# A nanobody against a RelE/StbE family toxin

Let's begin with the surface our nanobody covers: a helical stretch rich in charged side chains, a neighboring strand, and loops that contribute hydrophobic residues. It belongs to a type II toxin-antitoxin mRNA interferase toxin of the RelE/StbE family, from Roseateles.

Here is the target: MAIRWTRGALRNLQDLLAYIAADNPGRAVTFARELKDKIECLDEFPGLGHAGRMPGTRELVLHANYRVIYRTHAGTVQVLRIQHNAMRPR

And here is the starting nanobody, our first lead: QVQLQESGGGLVQAGGSLRLTCALSERILSPELLGWFRQPPGKEREFVASLFDGDDITHYTDSVKGRFTISRDNAENTLYLQMNSLKTEDTAVYYCAAHLKDIYDGDKFYAYWGQGTQVTVSS

Folding the sequences together gives this model.
């Protein structure tokens, strides 16, 4: 199944990279790669996550404080957001 | 050659336990993901449990949470699924799977599947 990144998800990844790179540029690169590689598992295993809060979405924990929100649409996995738990509103 | 081999399936009474074993070929050294899937009679294959290798992050489908545990023994290169409090709806062929990054092209990934082992839960 093909994986397509939305503009929002790409921005989330870029923002995350920039946040970490401010203190540790090397870790920012390795961490972004780890998240991307884990998300790529959804190509063959789109059912890995659990039902998301929004109807029609799924969520997958990538690291202790990070998850991806995605959905399956027309034979494609759409990556919608990468979310940090501390950024979640009350 | 990359191979996965399941064992430990069988017939068990409801409320019972089984431990499934997946022998991983030596060529599966650092997968991104290891997982268990199942295909109930007349249904499509569905996700059961997964493990992101290296950081112990696990995921479970809701119907097995608290009853099933996925784990790996790195020394034996073996993936386990401990299944407790089995129910008749757990009856299925169980498959292990691995998702690996290509050793030459880090943008390519491959999924490998075992042959399956039958689990039958009688009432």

Every structure and every effect on binding here is computed rather than measured. Numbering runs sequentially along each chain, with no antibody scheme. Changes are always in the binder, and each candidate is built from the current lead.

## 1. p.Ser50Glu + p.Ile57Val + p.Phe109Asp

In CDR2, Ser50 grazes target Leu48, and Ile57 rests on target Val61 and His63. In CDR3, Phe109 lies against target Asp37 and Glu40.

The prediction marks this variant as strongly affinity-lowering. No reliable pose emerges, so we keep the starting design. Adding two carboxylates to face an already acidic site may be the trouble.

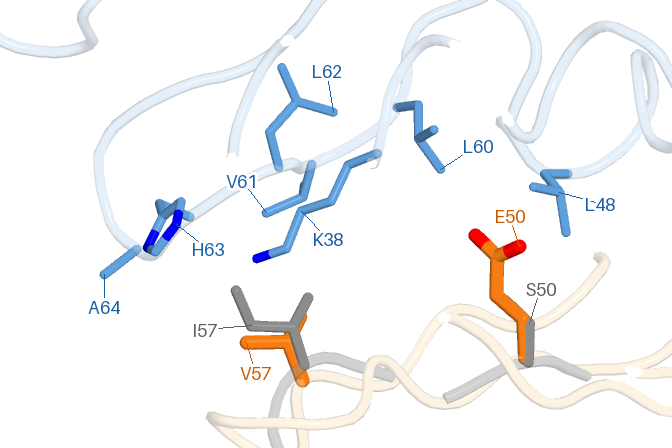
Here are p.Ile57Val + p.Ser50Glu on the earlier pose, with old side chains gray, new ones orange, and target residues, including Leu48, Val61 and His63, blue. In every panel, a dashed line is a polar contact in that particular model; a bond that most other predictions lack is treated as absent in the text.

## 2. p.His59Trp + p.Asp107Tyr + p.Phe109Arg

His59 touches target Leu60 and Val61 and hydrogen-bonds to the latter's backbone. Asp107 brushes target Lys36, while Phe109 covers target Asp37 and Glu40.

Modeling suggests that these changes greatly loosen binding relative to the current lead. The binder cannot be placed with confidence; perhaps tryptophan is too bulky to preserve that hydrogen bond.

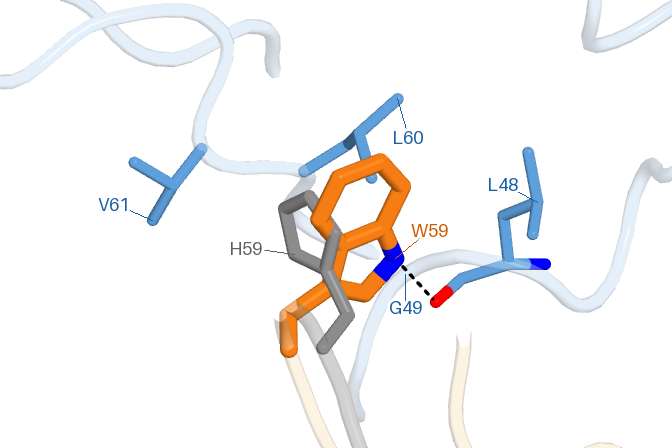
We see p.His59Trp beside target Leu48, Leu60 and Val61.

## 3. p.Glu32Asp + p.Ile57Tyr + p.His59Tyr + p.Ala97Tyr

Glu32, in CDR1, sits near the like charge of target Asp37. Ile57 and His59 line the target strand, and Ala97, in CDR3, touches target Phe45.

Against the current lead, this candidate is predicted to lose heavily on binding. Its pose is uncertain, but three added tyrosines could crowd the interface.

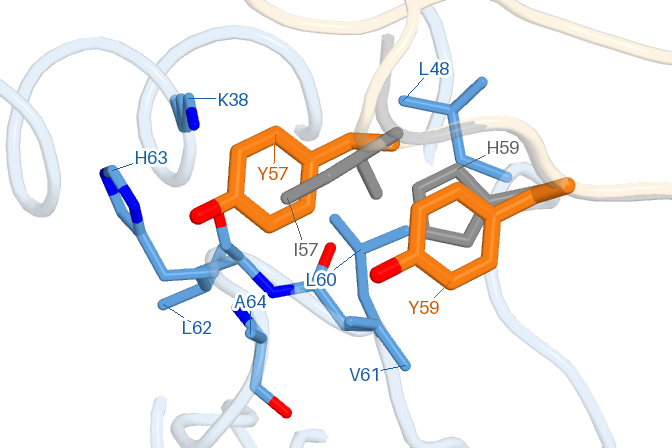
The earlier pose carries p.His59Tyr + p.Ile57Tyr near target Leu60, Val61 and His63.

## 4. p.Phe52Trp + p.Ile57Val + p.Phe109Leu

Phe52, in CDR2, nestles against target Lys38, Leu60 and Leu62. Ile57 meets the target strand, and Phe109 the helix.

According to the prediction, this variant binds far worse than the current lead, with no dependable pose. All three positions stay hydrophobic, which suggests that shape matters too.

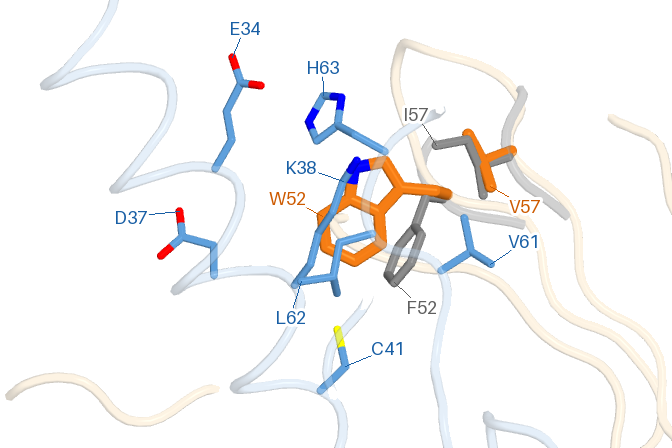
Here p.Phe52Trp + p.Ile57Val are overlaid on the earlier pose by target Lys38, Val61 and Leu62.

## 5. p.Ser50Gly + p.Phe52Asp + p.Lys101Tyr + p.Phe109Trp

Lys101, in CDR3, forms a salt bridge with target Asp37, which Phe109 also touches. Ser50 skims target Leu48, and Phe52 spans helix and strand.

For this mutant, predicted binding is sharply diminished, and no clear arrangement appears. Losing both a salt bridge and an aromatic contact is a plausible cause.

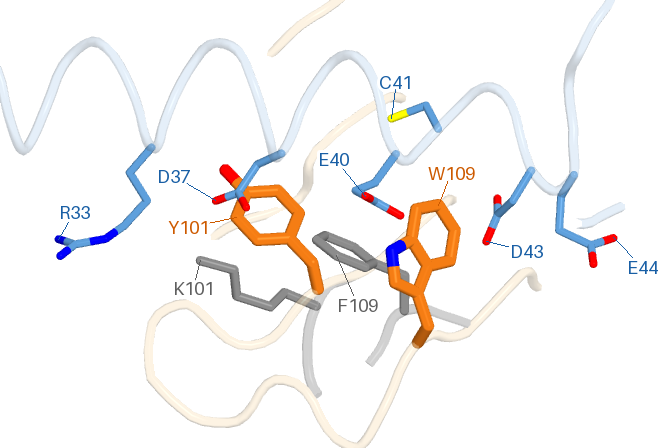
We see p.Phe109Trp + p.Lys101Tyr on the earlier pose, near target Arg33, Asp37 and Glu40.

## 6. p.Ser50Trp + p.His59Met + p.His99Ala + p.Phe109Tyr

His99, in CDR3, rests on target Cys41 and Phe45 and hydrogen-bonds to target Asp43. Ser50 borders target Leu48, His59 holds the strand, and Phe109 meets the helix.

This variant is computed to be strongly affinity-lowering. We get no trustworthy contacts, but neither histidine's replacement has a good hydrogen-bonding side chain, which may contribute.

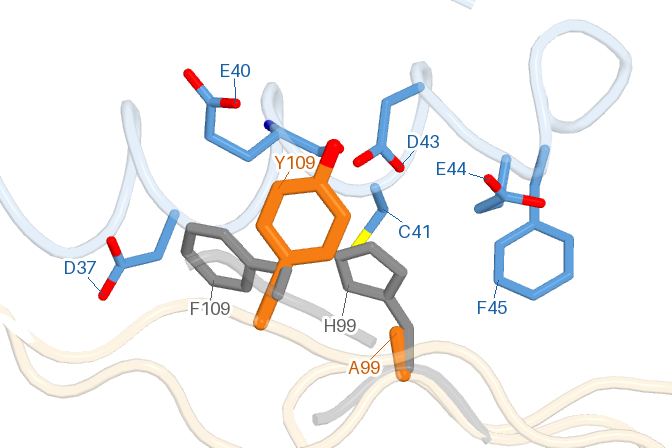
The earlier pose carries p.Phe109Tyr + p.His99Ala beside target Glu40, Asp43 and Phe45.

## 7. p.Ala97Asn + p.Ala98Gln + p.Phe109Trp

These all sit in CDR3. Ala97 contacts target Phe45, Ala98 only just reaches it, and Phe109 covers target Asp37 and Glu40.

Modeling suggests much looser binding than the current lead's, with no settled pose. Larger polar side chains may fit poorly beside the target's aromatic ring.

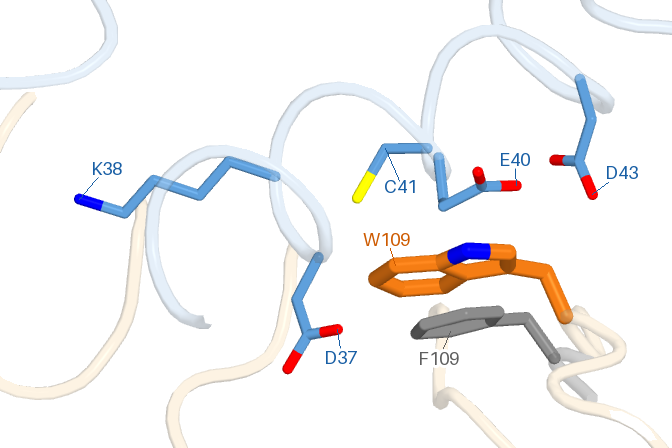
Here p.Phe109Trp is overlaid on the earlier pose by target Asp37 and Glu40.

## 8. p.Pro31Asn + p.His99Arg + p.Asp105Asn + p.Ala111Val

Pro31 in CDR1 and Asp105 in CDR3 have no lasting target contact. His99 touches target Cys41 and Phe45 and hydrogen-bonds to target Asp43. Ala111, in CDR3, meets target Glu44 and Phe45.

Against the current lead, this candidate is predicted to win on binding by a wide margin. We carry all four changes forward.

Look at Arg99: it keeps the histidine's packing partners and makes a salt bridge with target Asp43. Val111 offers more hydrophobic bulk to the same neighbors, Asn31 reaches target Glu34, and Asn105 remains out of contact. Elsewhere, binder Phe52 gains target Cys41, and binder Glu32 no longer sits close to target Asp37. Packing is lost between binder His59 and target Val61, and between binder Ala97 and target Phe45. The salt bridge is an attractive explanation, but we cannot separate the four changes.

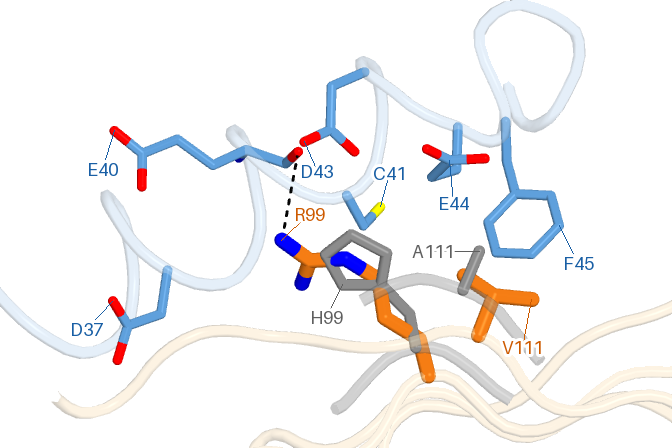
We see p.His99Arg + p.Ala111Val with target Cys41, Asp43, Glu44 and Phe45.

## 9. p.Phe52Trp + p.Asp53Asn + p.Asp56Gly + p.Lys108Glu

Phe52 now touches target Lys38, Cys41 and Leu60. Asp53 and Asp56 in CDR2, and Lys108 in CDR3, have no regular target partner.

According to the prediction, this variant binds far worse than the current lead. Trp52 keeps target Lys38 and Cys41 but loses Leu60, the other three remain out of contact, and binder His59 regains packing against target Val61. These small shifts don't explain so large a drop.

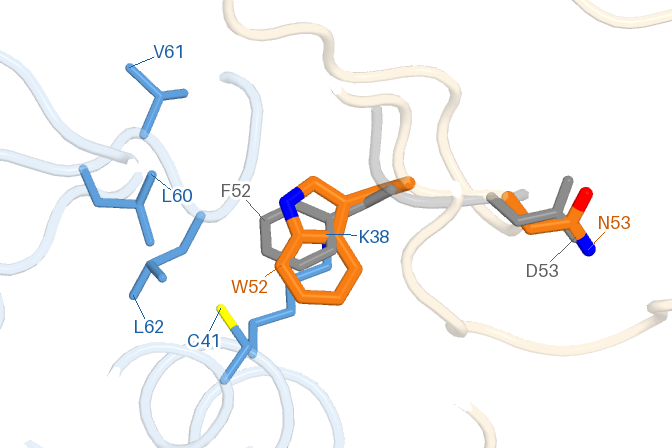
Here are p.Phe52Trp + p.Asp53Asn with target Lys38, Cys41 and Leu60.

## 10. p.Phe52Ile + p.Asp55Tyr + p.Arg99Leu + p.Phe109Pro

Asp55, in CDR2, pairs with target Lys38, and Arg99 with target Asp43. Both phenylalanines lean on the target helix.

This mutant's computed binding is greatly diminished, and its placement is unresolved. Removing two salt bridges and two rings probably costs too much.

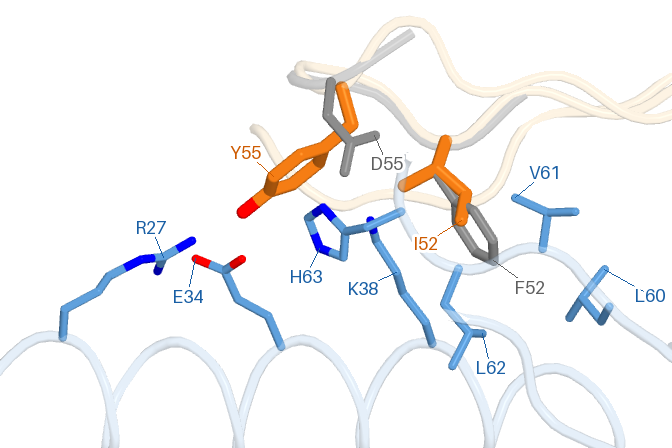
The earlier pose carries p.Phe52Ile + p.Asp55Tyr near target Glu34, Lys38 and Leu60.

## 11. p.Asn31Gln + p.Phe52Met + p.Asp55Thr + p.Lys101Ile

Asn31 touches target Glu34, and Phe52 lies against target Lys38, Cys41 and Leu60. Asp55 and Lys101 form salt bridges with target Lys38 and Asp37, respectively.

The prediction classes this variant as strongly affinity-lowering and offers no convincing pose. Neutral replacements cannot keep those charge pairs, which may account for it.

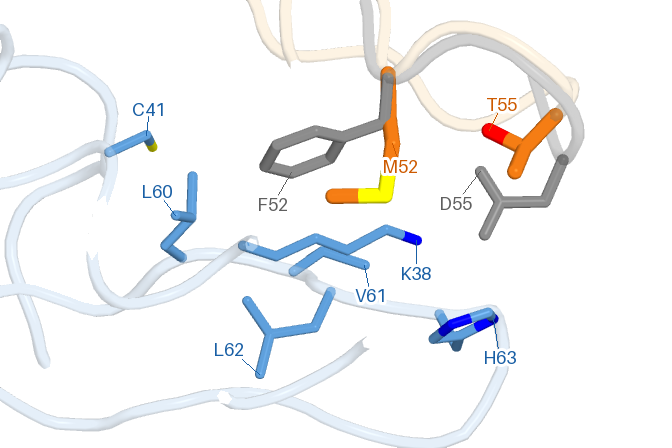
We see p.Phe52Met + p.Asp55Thr on the earlier pose, beside target Lys38, Cys41 and Leu60.

## 12. p.Phe52Trp + p.Ile57Phe + p.Arg99Val

Phe52 spans helix and strand, Ile57 meets target Val61 and His63, and Arg99 engages target Cys41, Asp43 and Phe45.

Modeling suggests that this trio greatly loosens binding versus the current lead. Without a reliable pose, we can only suspect crowding in CDR2 and the missing arginine charge.

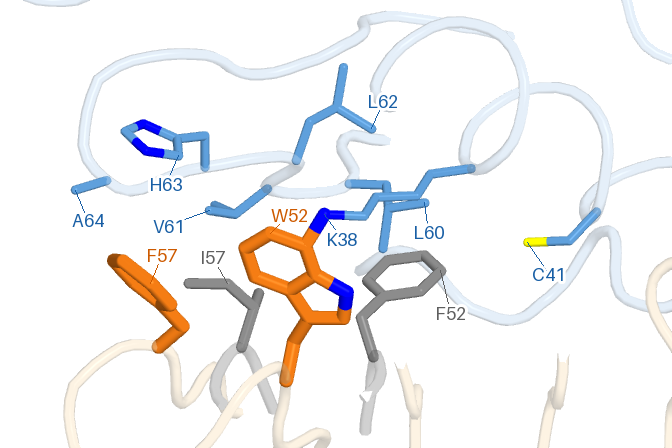
Here are p.Phe52Trp + p.Ile57Phe with target Lys38, Val61 and His63.

## 13. p.Leu33Tyr + p.Phe52Val + p.Val111Ile

Leu33, in CDR1, sits among target Cys41, Phe45 and Leu48. Phe52 shares that cysteine, and Val111 touches target Glu44 and Phe45.

Against the current lead, this candidate is expected to lose badly on binding. No firm pose results; perhaps this hydrophobic patch tolerates little reshaping of its partners.

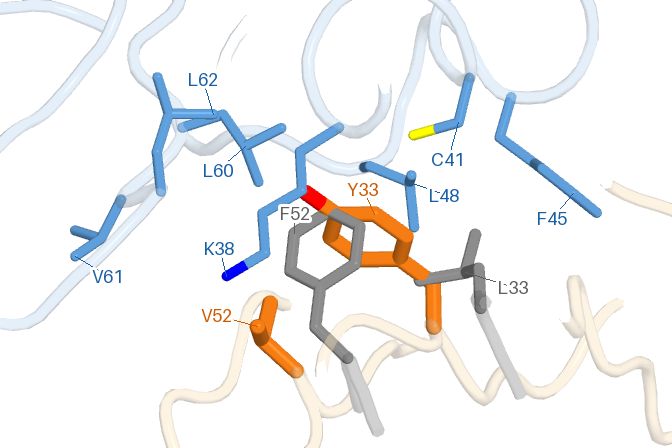
We see p.Leu33Tyr + p.Phe52Val beside target Cys41, Phe45 and Leu48.

## 14. p.Lys101Arg + p.Lys108Val + p.Tyr110Thr

Within CDR3, Lys101 pairs with target Asp37, while Lys108 and Tyr110 make no sustained target contact.

According to the prediction, this variant binds about as well as the current lead, which we keep. Arg101 preserves the salt bridge and the other two stay out of contact, so either positive side chain seems to serve.

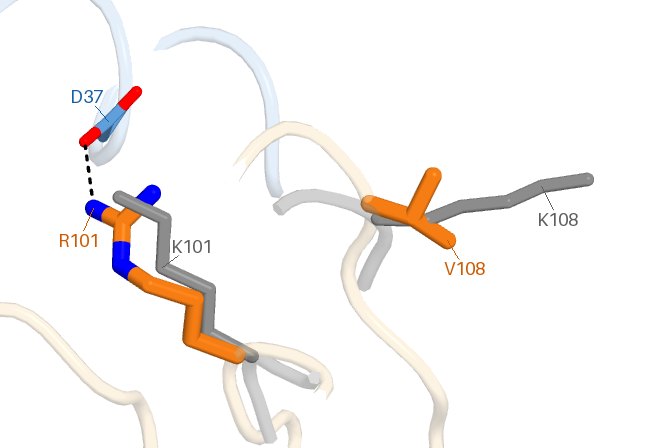
Here are p.Lys101Arg + p.Lys108Val with target Asp37.

## 15. p.Asp53Trp + p.Asp102Ser + p.Gly106Pro

Asp53 sits in CDR2, and Asp102 and Gly106 in CDR3. None consistently touches the target.

For this mutant, predicted binding is enhanced, and it becomes the current lead with all three changes.

Trp53 and Ser102 still lack stable target partners, Pro106 just grazes target Arg33, and binder Phe52 loses target Leu60. So these contacts don't explain the gain. Proline might stiffen the loop, or shedding two negative charges might suit this acidic surface.

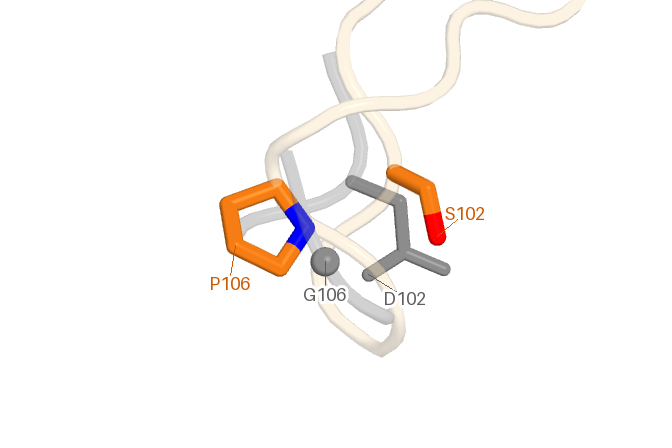
We see p.Gly106Pro + p.Asp102Ser, with no target residue near enough to draw.

## 16. p.Phe52Ile + p.Arg99Met + p.Asp107Thr + p.Phe109Leu

In this lead, Arg99 pairs with target Asp43 and hydrogen-bonds to the backbone of target Glu40, while Asp107 pairs with target Arg33. Phe52 touches target Lys38 and Cys41, and Phe109 target Asp37.

This variant is predicted to be strongly affinity-lowering, with no credible pose. Methionine could mimic arginine's nonpolar stem, but two salt bridges become impossible, which likely hurts.

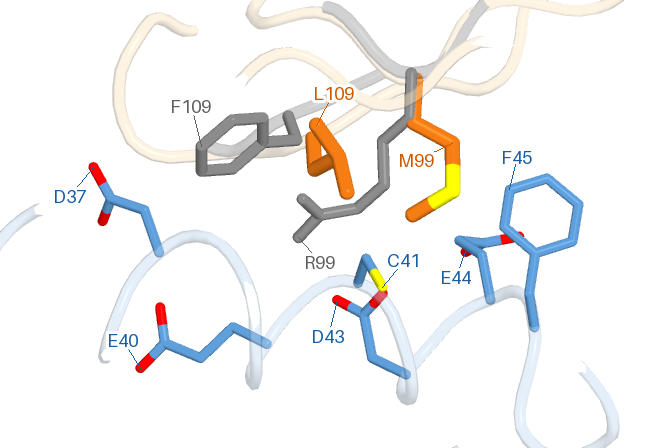
The earlier pose carries p.Arg99Met + p.Phe109Leu near target Asp37, Asp43 and Phe45.

## 17. p.Phe52Gly + p.Asp55Thr + p.Ile57Thr + p.Phe109Trp

Phe52 and Asp55 both engage target Lys38. Ile57 lies along target Val61, Leu62 and His63, and Phe109 meets target Asp37.

Modeling suggests far looser binding than the current lead's, and leaves the pose undetermined. Stripping CDR2 of hydrophobic surface and a charge partner is a reasonable explanation.

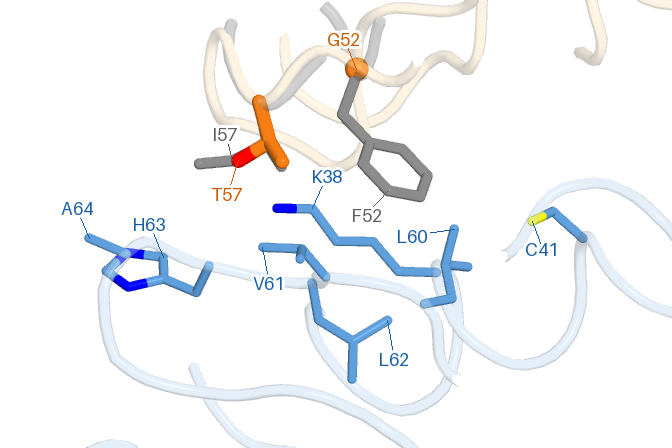
Here p.Ile57Thr + p.Phe52Gly are overlaid on the earlier pose by target Lys38, Val61 and His63.

## What this target wants

Our best design is candidate 15, combining p.Pro31Asn + p.Asp53Trp + p.His99Arg + p.Asp102Ser + p.Asp105Asn + p.Gly106Pro + p.Ala111Val. It is predicted to bind far better than the start, with moderate confidence in the modeled interface.

Here is its sequence: QVQLQESGGGLVQAGGSLRLTCALSERILSNELLGWFRQPPGKEREFVASLFWGDDITHYTDSVKGRFTISRDNAENTLYLQMNSLKTEDTAVYYCAARLKSIYNPDKFYVYWGQGTQVTVSS

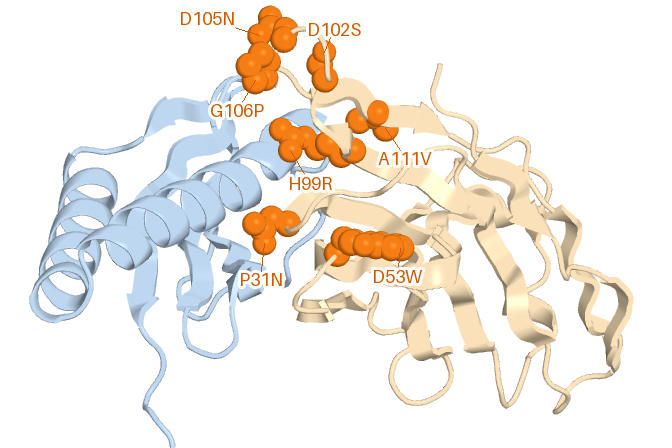
The whole final complex shows the target in pale blue and the binder in pale orange, with side chains that differ from the start as orange spheres.

So what do the predictions favor? First, hydrophobic cover for target Phe45 and Leu48, supplied by binder Leu33 and Val111 and framework residues Phe37, Phe47 and Trp113.

Second, they favor matched charges along the helical stretch. Binder Arg99 pairs with target Asp43, and lysine or arginine at binder position 101 with target Asp37. Binder Asp55 and Asp107 answer target Lys38 and Arg33.

Third, they favor keeping a close fit: binder Phe52 and Phe109 against the helix, Ile57 along the strand, and His59 hydrogen-bonding to its backbone. Every candidate that alters one of these four fares far worse in prediction, though always with other changes alongside.

The predictions therefore argue against resizing those residues, neutralizing the salt bridges, or adding acids opposite the target's acidic patch. They leave more room at loop positions with little direct contact, where changes can help for reasons the contacts alone don't reveal.